Substitutions in a nanobody designed against a GntR-type HTH protein

The starting design was a 117-residue nanobody modelled against an HTH gntR-type domain-containing protein from Streptomycetaceae, sitting across a target helix and the adjoining strands and loops.

Target sequence: MNIDRSVPVWPQVADELRRRLDAGRYAAGERFPGTVDIAAEFKVSQSTAQKAVVALRKEGLLYTVLGQGSFVAEK

Starting nanobody: EVQLVESGGGLVQPGRSLTLSCAASGFTSGMNETGWYRQAPGKQRELVAAIFYRGTLYADSVKGRFTISRDNAKNSIYLQMNSLRPEDTALYYCAAIRVDEVGDAYWGQGTQVTVSS

Numbering is sequential along each chain, and residues belong to the nanobody unless marked as the target's. Framework Tyr37 and Trp107 joined CDR3 Ile97 and Ala105 around target Leu66. CDR2 covered target Tyr63 and Gly60, while CDR1 Glu33 formed a salt bridge with target Arg57. All structures and binding changes were computed from modelled interfaces rather than measured.

(1) Phe52Tyr and Val99Trp altered residues resting against target Tyr63 and Lys58, respectively. The modelled interaction was essentially unchanged, and the starting design remained the incumbent. Tyr52 additionally reached target Ala73, Trp99 made a backbone hydrogen bond to target Lys58, and Glu33 bonded to target Thr64, without evident benefit.

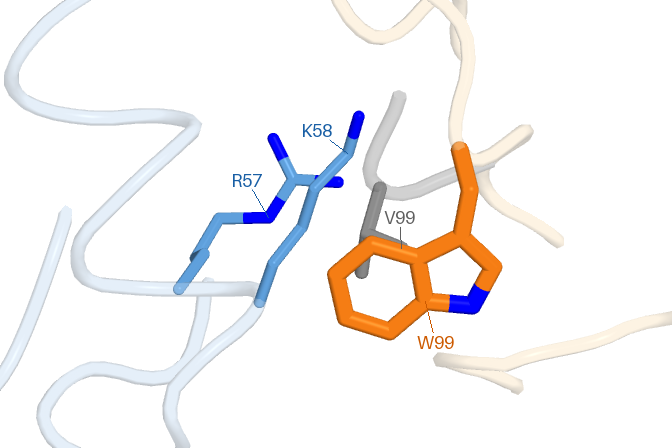
Val99Trp beside target Arg57 and Lys58, with the old side chain gray, the new one orange and target residues blue. Only one of the repeated predictions is pictured each time, with dashes for its possible hydrogen bonds; the text goes by what most predictions agree on, which may be fewer bonds.

(2) Tyr53Ser, Leu57Asp, Ile97Leu and Asp100Thr came together. On the target, Tyr53 had contacted Lys58 and Gly60, Leu57 had met Tyr63, Ile97 had met Thr64 and Leu66, and Asp100 had grazed Val54 and Lys58. The variant was inferior by the score. It could not be placed reliably; a carboxylate facing the target's aromatic ring was one possible cost among several.

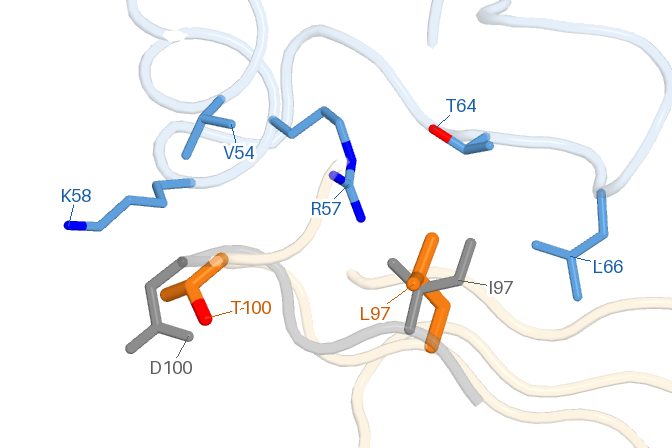
Ile97Leu and Asp100Thr with target Val54, Lys58, Thr64 and Leu66.

(3) Glu33Gln neutralized the salt-bridge partner of target Arg57. A predicted loss followed. The binding geometry became uncertain, and since glutamine is similar in size, the charge probably mattered in this background.

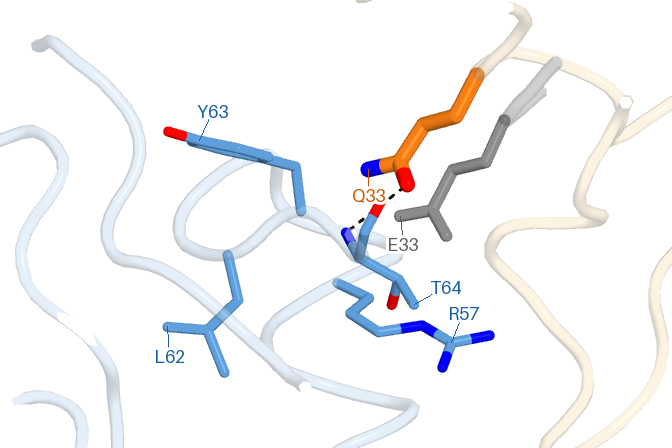
Glu33Gln near target Arg57, Tyr63 and Thr64.

(4) Glu33Asn replaced the same partner of target Arg57 with a shorter amide. The modelled interaction weakened. No dependable arrangement emerged, again suggesting that the starting design relied on the salt bridge.

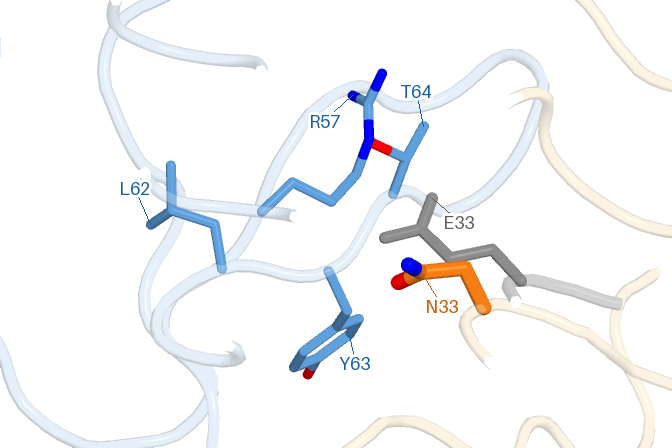
Glu33Asn near target Arg57, Tyr63 and Thr64.

(5) Tyr53Gly removed the CDR2 ring lying against target Lys58 and Gly60. This variant was inferior by the score. Its placement was unresolved, and lost packing or glycine's flexibility may have unsettled the loop.

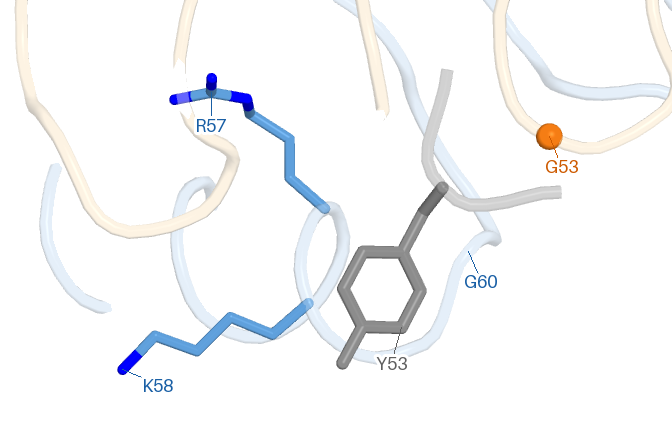
Tyr53Gly beside target Arg57, Lys58 and Gly60.

(6) Leu57Val shortened a CDR2 side chain touching target Tyr63. It gave a predicted gain and became the incumbent. Val57 kept that contact, Phe52 reached target Ala73, and Glu33 hydrogen-bonded to target Thr64. The smaller hydrophobic group perhaps let its neighbors settle closer.

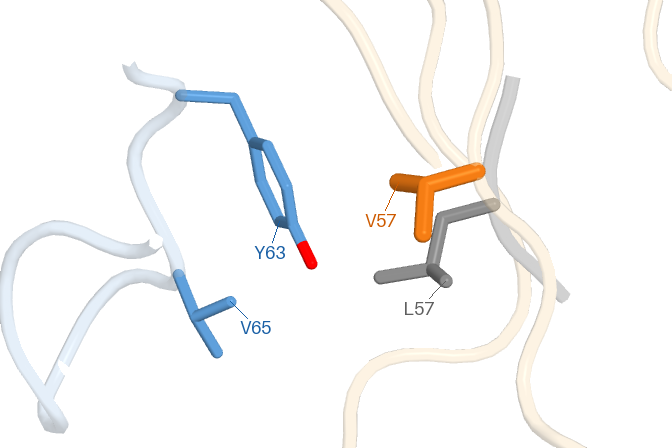
Leu57Val beside target Tyr63 and Val65.

(7) Phe52Ile, Tyr53Gln, Ile97Trp and Val99Arg changed two loops. The CDR2 pair had contacted target Tyr63, Ala73 and Lys58, and the CDR3 pair target Thr64, Leu66, Arg57 and Lys58. The predicted loss was large. Without a trustworthy complex, crowding by tryptophan and repulsion between arginine and the basic target helix remained conjectures.

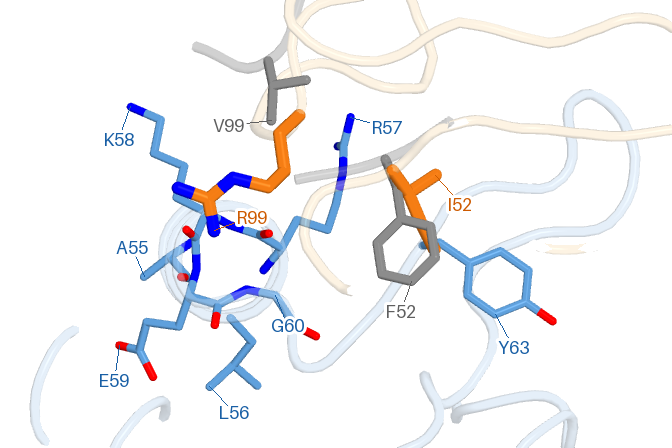
Phe52Ile and Val99Arg, overlaid on the earlier pose, with target Arg57, Lys58 and Tyr63.

(8) Tyr53Ala and Val99Pro replaced two residues touching target Lys58, the valine also meeting target Arg57. The modelled interaction strengthened, and both were carried forward. The backbones of Arg98, Pro99 and Glu101 now hydrogen-bonded to target Arg57. Glu33 leaned against that arginine but lost its bonds to target Thr64, and Ala53 made only marginal contact. Proline may have shaped CDR3 around the arginine, although neither substitution was tested alone.

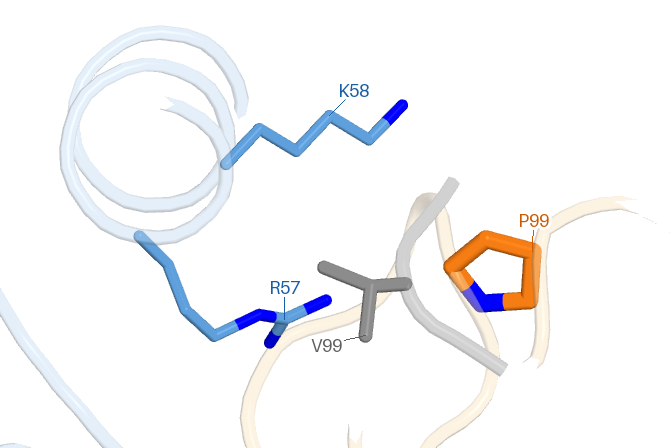
Val99Pro beside target Arg57 and Lys58.

(9) Glu33Trp, Phe52Tyr, Ala53Trp and Pro99Tyr were combined. Glu33 and Pro99 had held target Arg57, Ala53 had skimmed the same region, and Phe52 had met target Tyr63 and Ala73. The variant was far inferior by the score. No reliable pose was found, plausibly because bulky rings disrupted the arginine's polar surroundings.

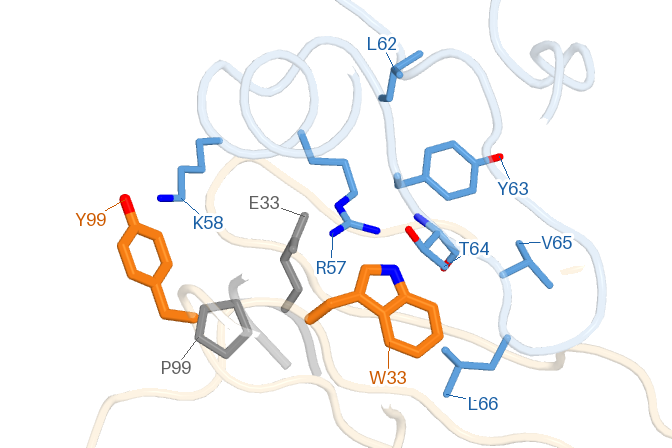
Pro99Tyr and Glu33Trp with target Arg57, Lys58, Tyr63 and Thr64.

(10) Gly103Thr added a side chain where CDR3 brushed target Thr64 and Leu66. The result was a predicted loss. Thr103 scarcely reached target Leu66, while hydrogen bonds appeared elsewhere, to target Gln50 and Thr64. These contacts did not explain the loss.

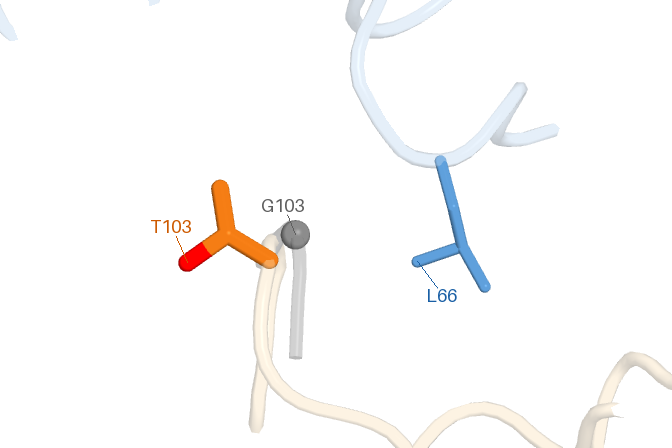
Gly103Thr beside target Leu66.

(11) Glu33Gln and Glu101Asp altered two partners of target Arg57, bound by a salt bridge and a backbone hydrogen bond, respectively. The modelled interaction grew weaker. Gln33 instead bonded to the backbone of target Thr64, and Asp101 only grazed the helix. Losing both links to the arginine was a likely cause.

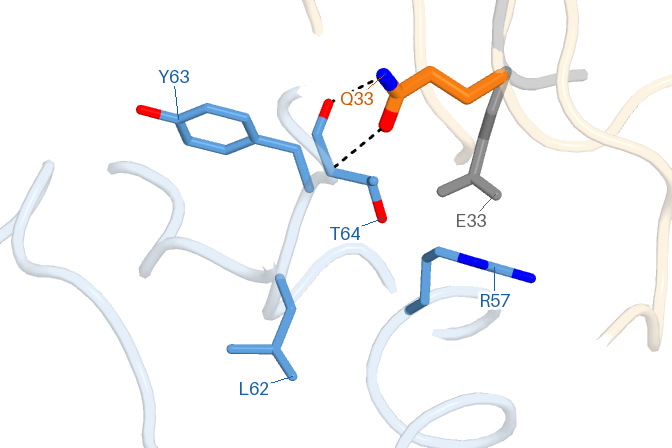
Glu33Gln with target Arg57, Leu62, Tyr63 and Thr64.

(12) Glu33Trp, Arg98Asn and Pro99Phe changed partners of target Arg57, while Val102Leu enlarged a residue contacting target Thr35, Gln50 and Val53. A large predicted loss resulted. The nanobody's position was indeterminate, possibly reflecting renewed crowding around the arginine.

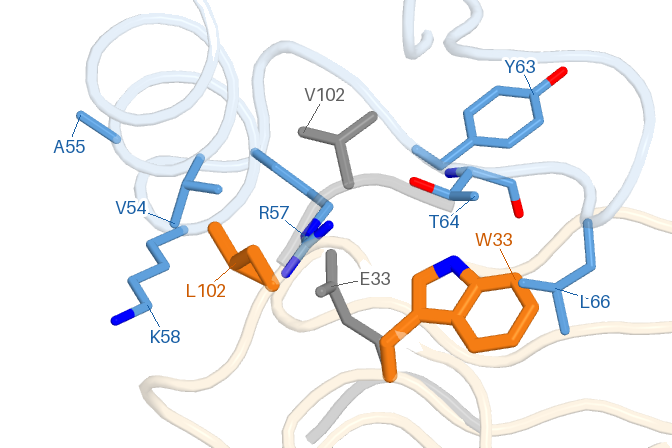
Val102Leu and Glu33Trp, overlaid on the earlier pose, with target Val54, Arg57 and Thr64.

(13) Glu101Ser and Gly103Thr replaced a backbone partner of target Arg57 and the glycine near target Thr64 and Leu66. By the score, the pair was inferior. Ser101 preserved the backbone bond, and Thr103 again hardly touched target Leu66. Threonine, already unfavorable alone, was the likelier cause.

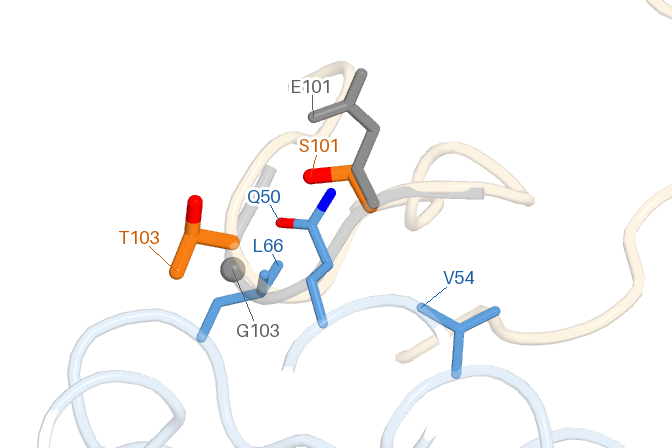
Glu101Ser and Gly103Thr with target Gln50, Val54 and Leu66.

(14) Met31Ile, Glu33Gln, Glu101Ser and Asp104Ser spanned CDR1 and CDR3. Both glutamates had engaged target Arg57, Asp104 had brushed target Leu66, and Met31 had lacked a consistent contact. The variant was superior by the score and became the incumbent. Gln33 lay against target Tyr63 and Thr64, bonding to the latter's backbone. Asn32 now hydrogen-bonded to target Arg57 and touched target Lys58, Ser101 kept its backbone bond, and the Asp100 backbone bonded to target Gln50. Ile31 and Ser104 stayed peripheral. Asn32 and the CDR3 backbone may have made the salt bridge dispensable, but no single substitution could be credited.

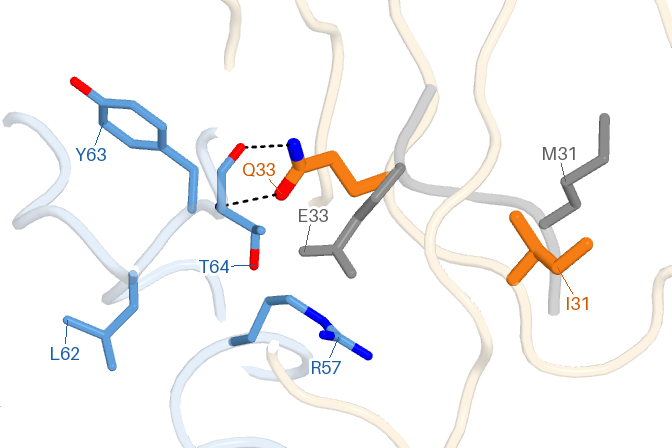
Glu33Gln and Met31Ile with target Arg57, Tyr63 and Thr64.

(15) Gln33Ser and Val57Pro changed two residues against target Tyr63, the glutamine also bonding to target Thr64. The modelled interaction became much weaker. Pro57 retained its contact, but Ser33 merely grazed target Arg57, Asn32 lost its contacts, and Phe52 exchanged target Ala73 for Thr64. Serine was probably too short, although proline may also have strained the backbone.

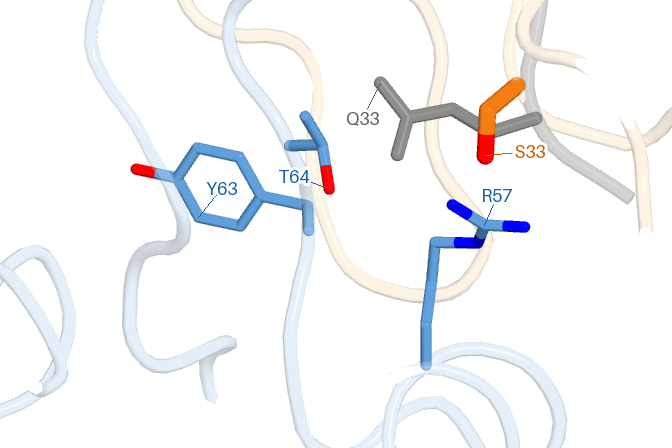
Gln33Ser near target Arg57, Tyr63 and Thr64.

(16) Gln33His put a ring in place of the amide contacting target Tyr63 and Thr64. It produced a large predicted loss. His33 rested against target Arg57 instead, and Asn32 disengaged from the helix. Glutamine's reach and hydrogen bonding apparently supported its neighbor as well.

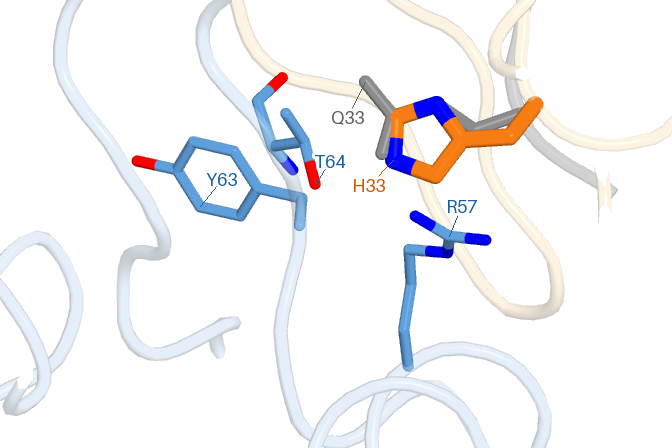
Gln33His near target Arg57, Tyr63 and Thr64.

(17) Gly103Met placed a long side chain where glycine had skimmed target Leu66. With a predicted gain, it became the incumbent. Met103 lay across target Thr64, Leu66, Gly67 and Gly69. Flexible, unbranched methionine probably reached a surface that short, branched threonine could not.

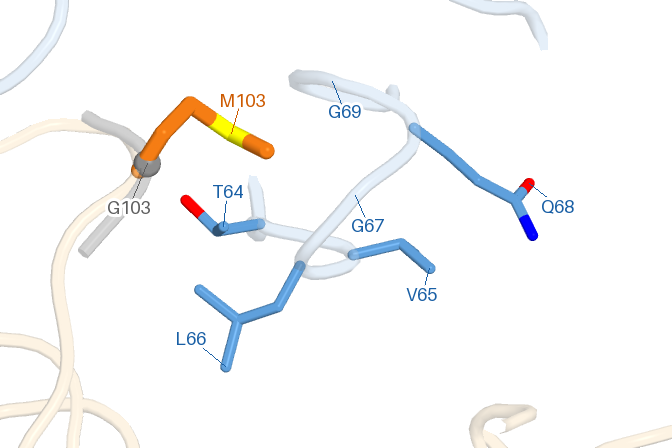
Gly103Met beside target Thr64, Leu66, Gly67 and Gly69.

(18) Ser101Asp added charge to a residue whose backbone bonded to target Arg57. The variant was far inferior by the score. Asp101 had no persistent contact, Asn32 disengaged, and Gln33 left target Tyr63, despite extra CDR3 packing along the helix. As in variant 11, aspartate may have distorted the loop; charge alone seemed an insufficient explanation, since glutamate had supported the bond.

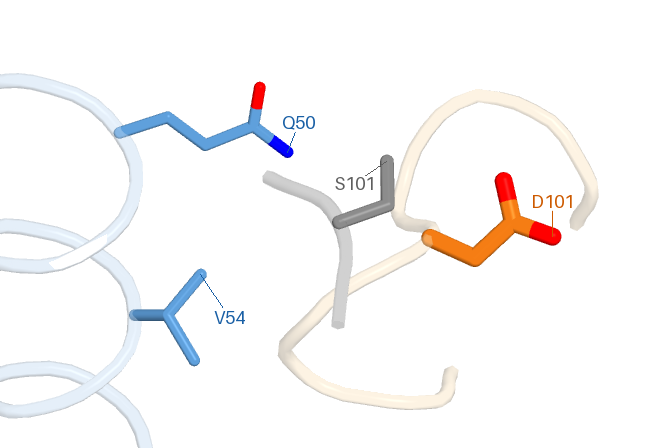
Ser101Asp near target Gln50 and Val54.

Variant 17 was the best overall, with a confidently modelled interface and a large predicted gain over the start. It carried Met31Ile, Glu33Gln, Tyr53Ala, Leu57Val, Val99Pro, Glu101Ser, Gly103Met and Asp104Ser.

Final nanobody: EVQLVESGGGLVQPGRSLTLSCAASGFTSGINQTGWYRQAPGKQRELVAAIFARGTVYADSVKGRFTISRDNAKNSIYLQMNSLRPEDTALYYCAAIRPDSVMSAYWGQGTQVTVSS

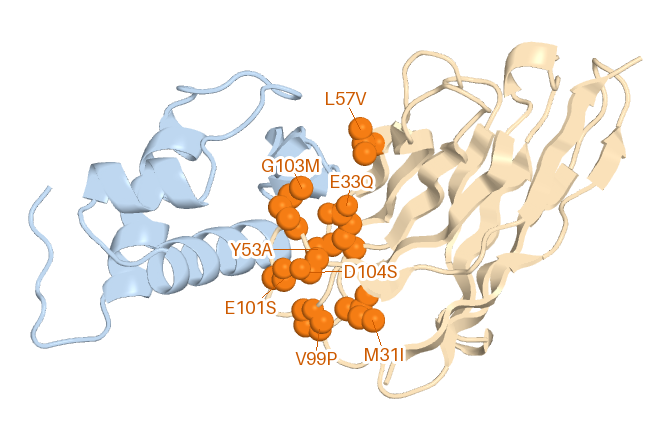
The final complex, with the target pale blue, the nanobody pale orange and side chains differing from the start as orange spheres.

The predictions favored surrounding target Arg57 with hydrogen bonds from Asn32 and the backbones of Arg98, Pro99 and Ser101. Position 33 preferred glutamate in the starting background, whereas glutamine bonded to target Thor64 suited the final one. They also favored hydrophobic cover for the target's strands and connecting loop: Phe52 and compact Val57 over target Tyr63, and long, flexible Met103 joining Ile97 at target Leu66. Tyr37, Leu47, Arg54, Ala105 and Trp107 kept their contacts but were never varied.

The predictions disfavored asparagine or histidine at 33, glycine at 53, aspartate at 101 and threonine at 103. Combinations placing several bulky aromatics around target Arg57 also fared poorly, suggesting that this site is better served by slender polar side chains and a well-placed backbone.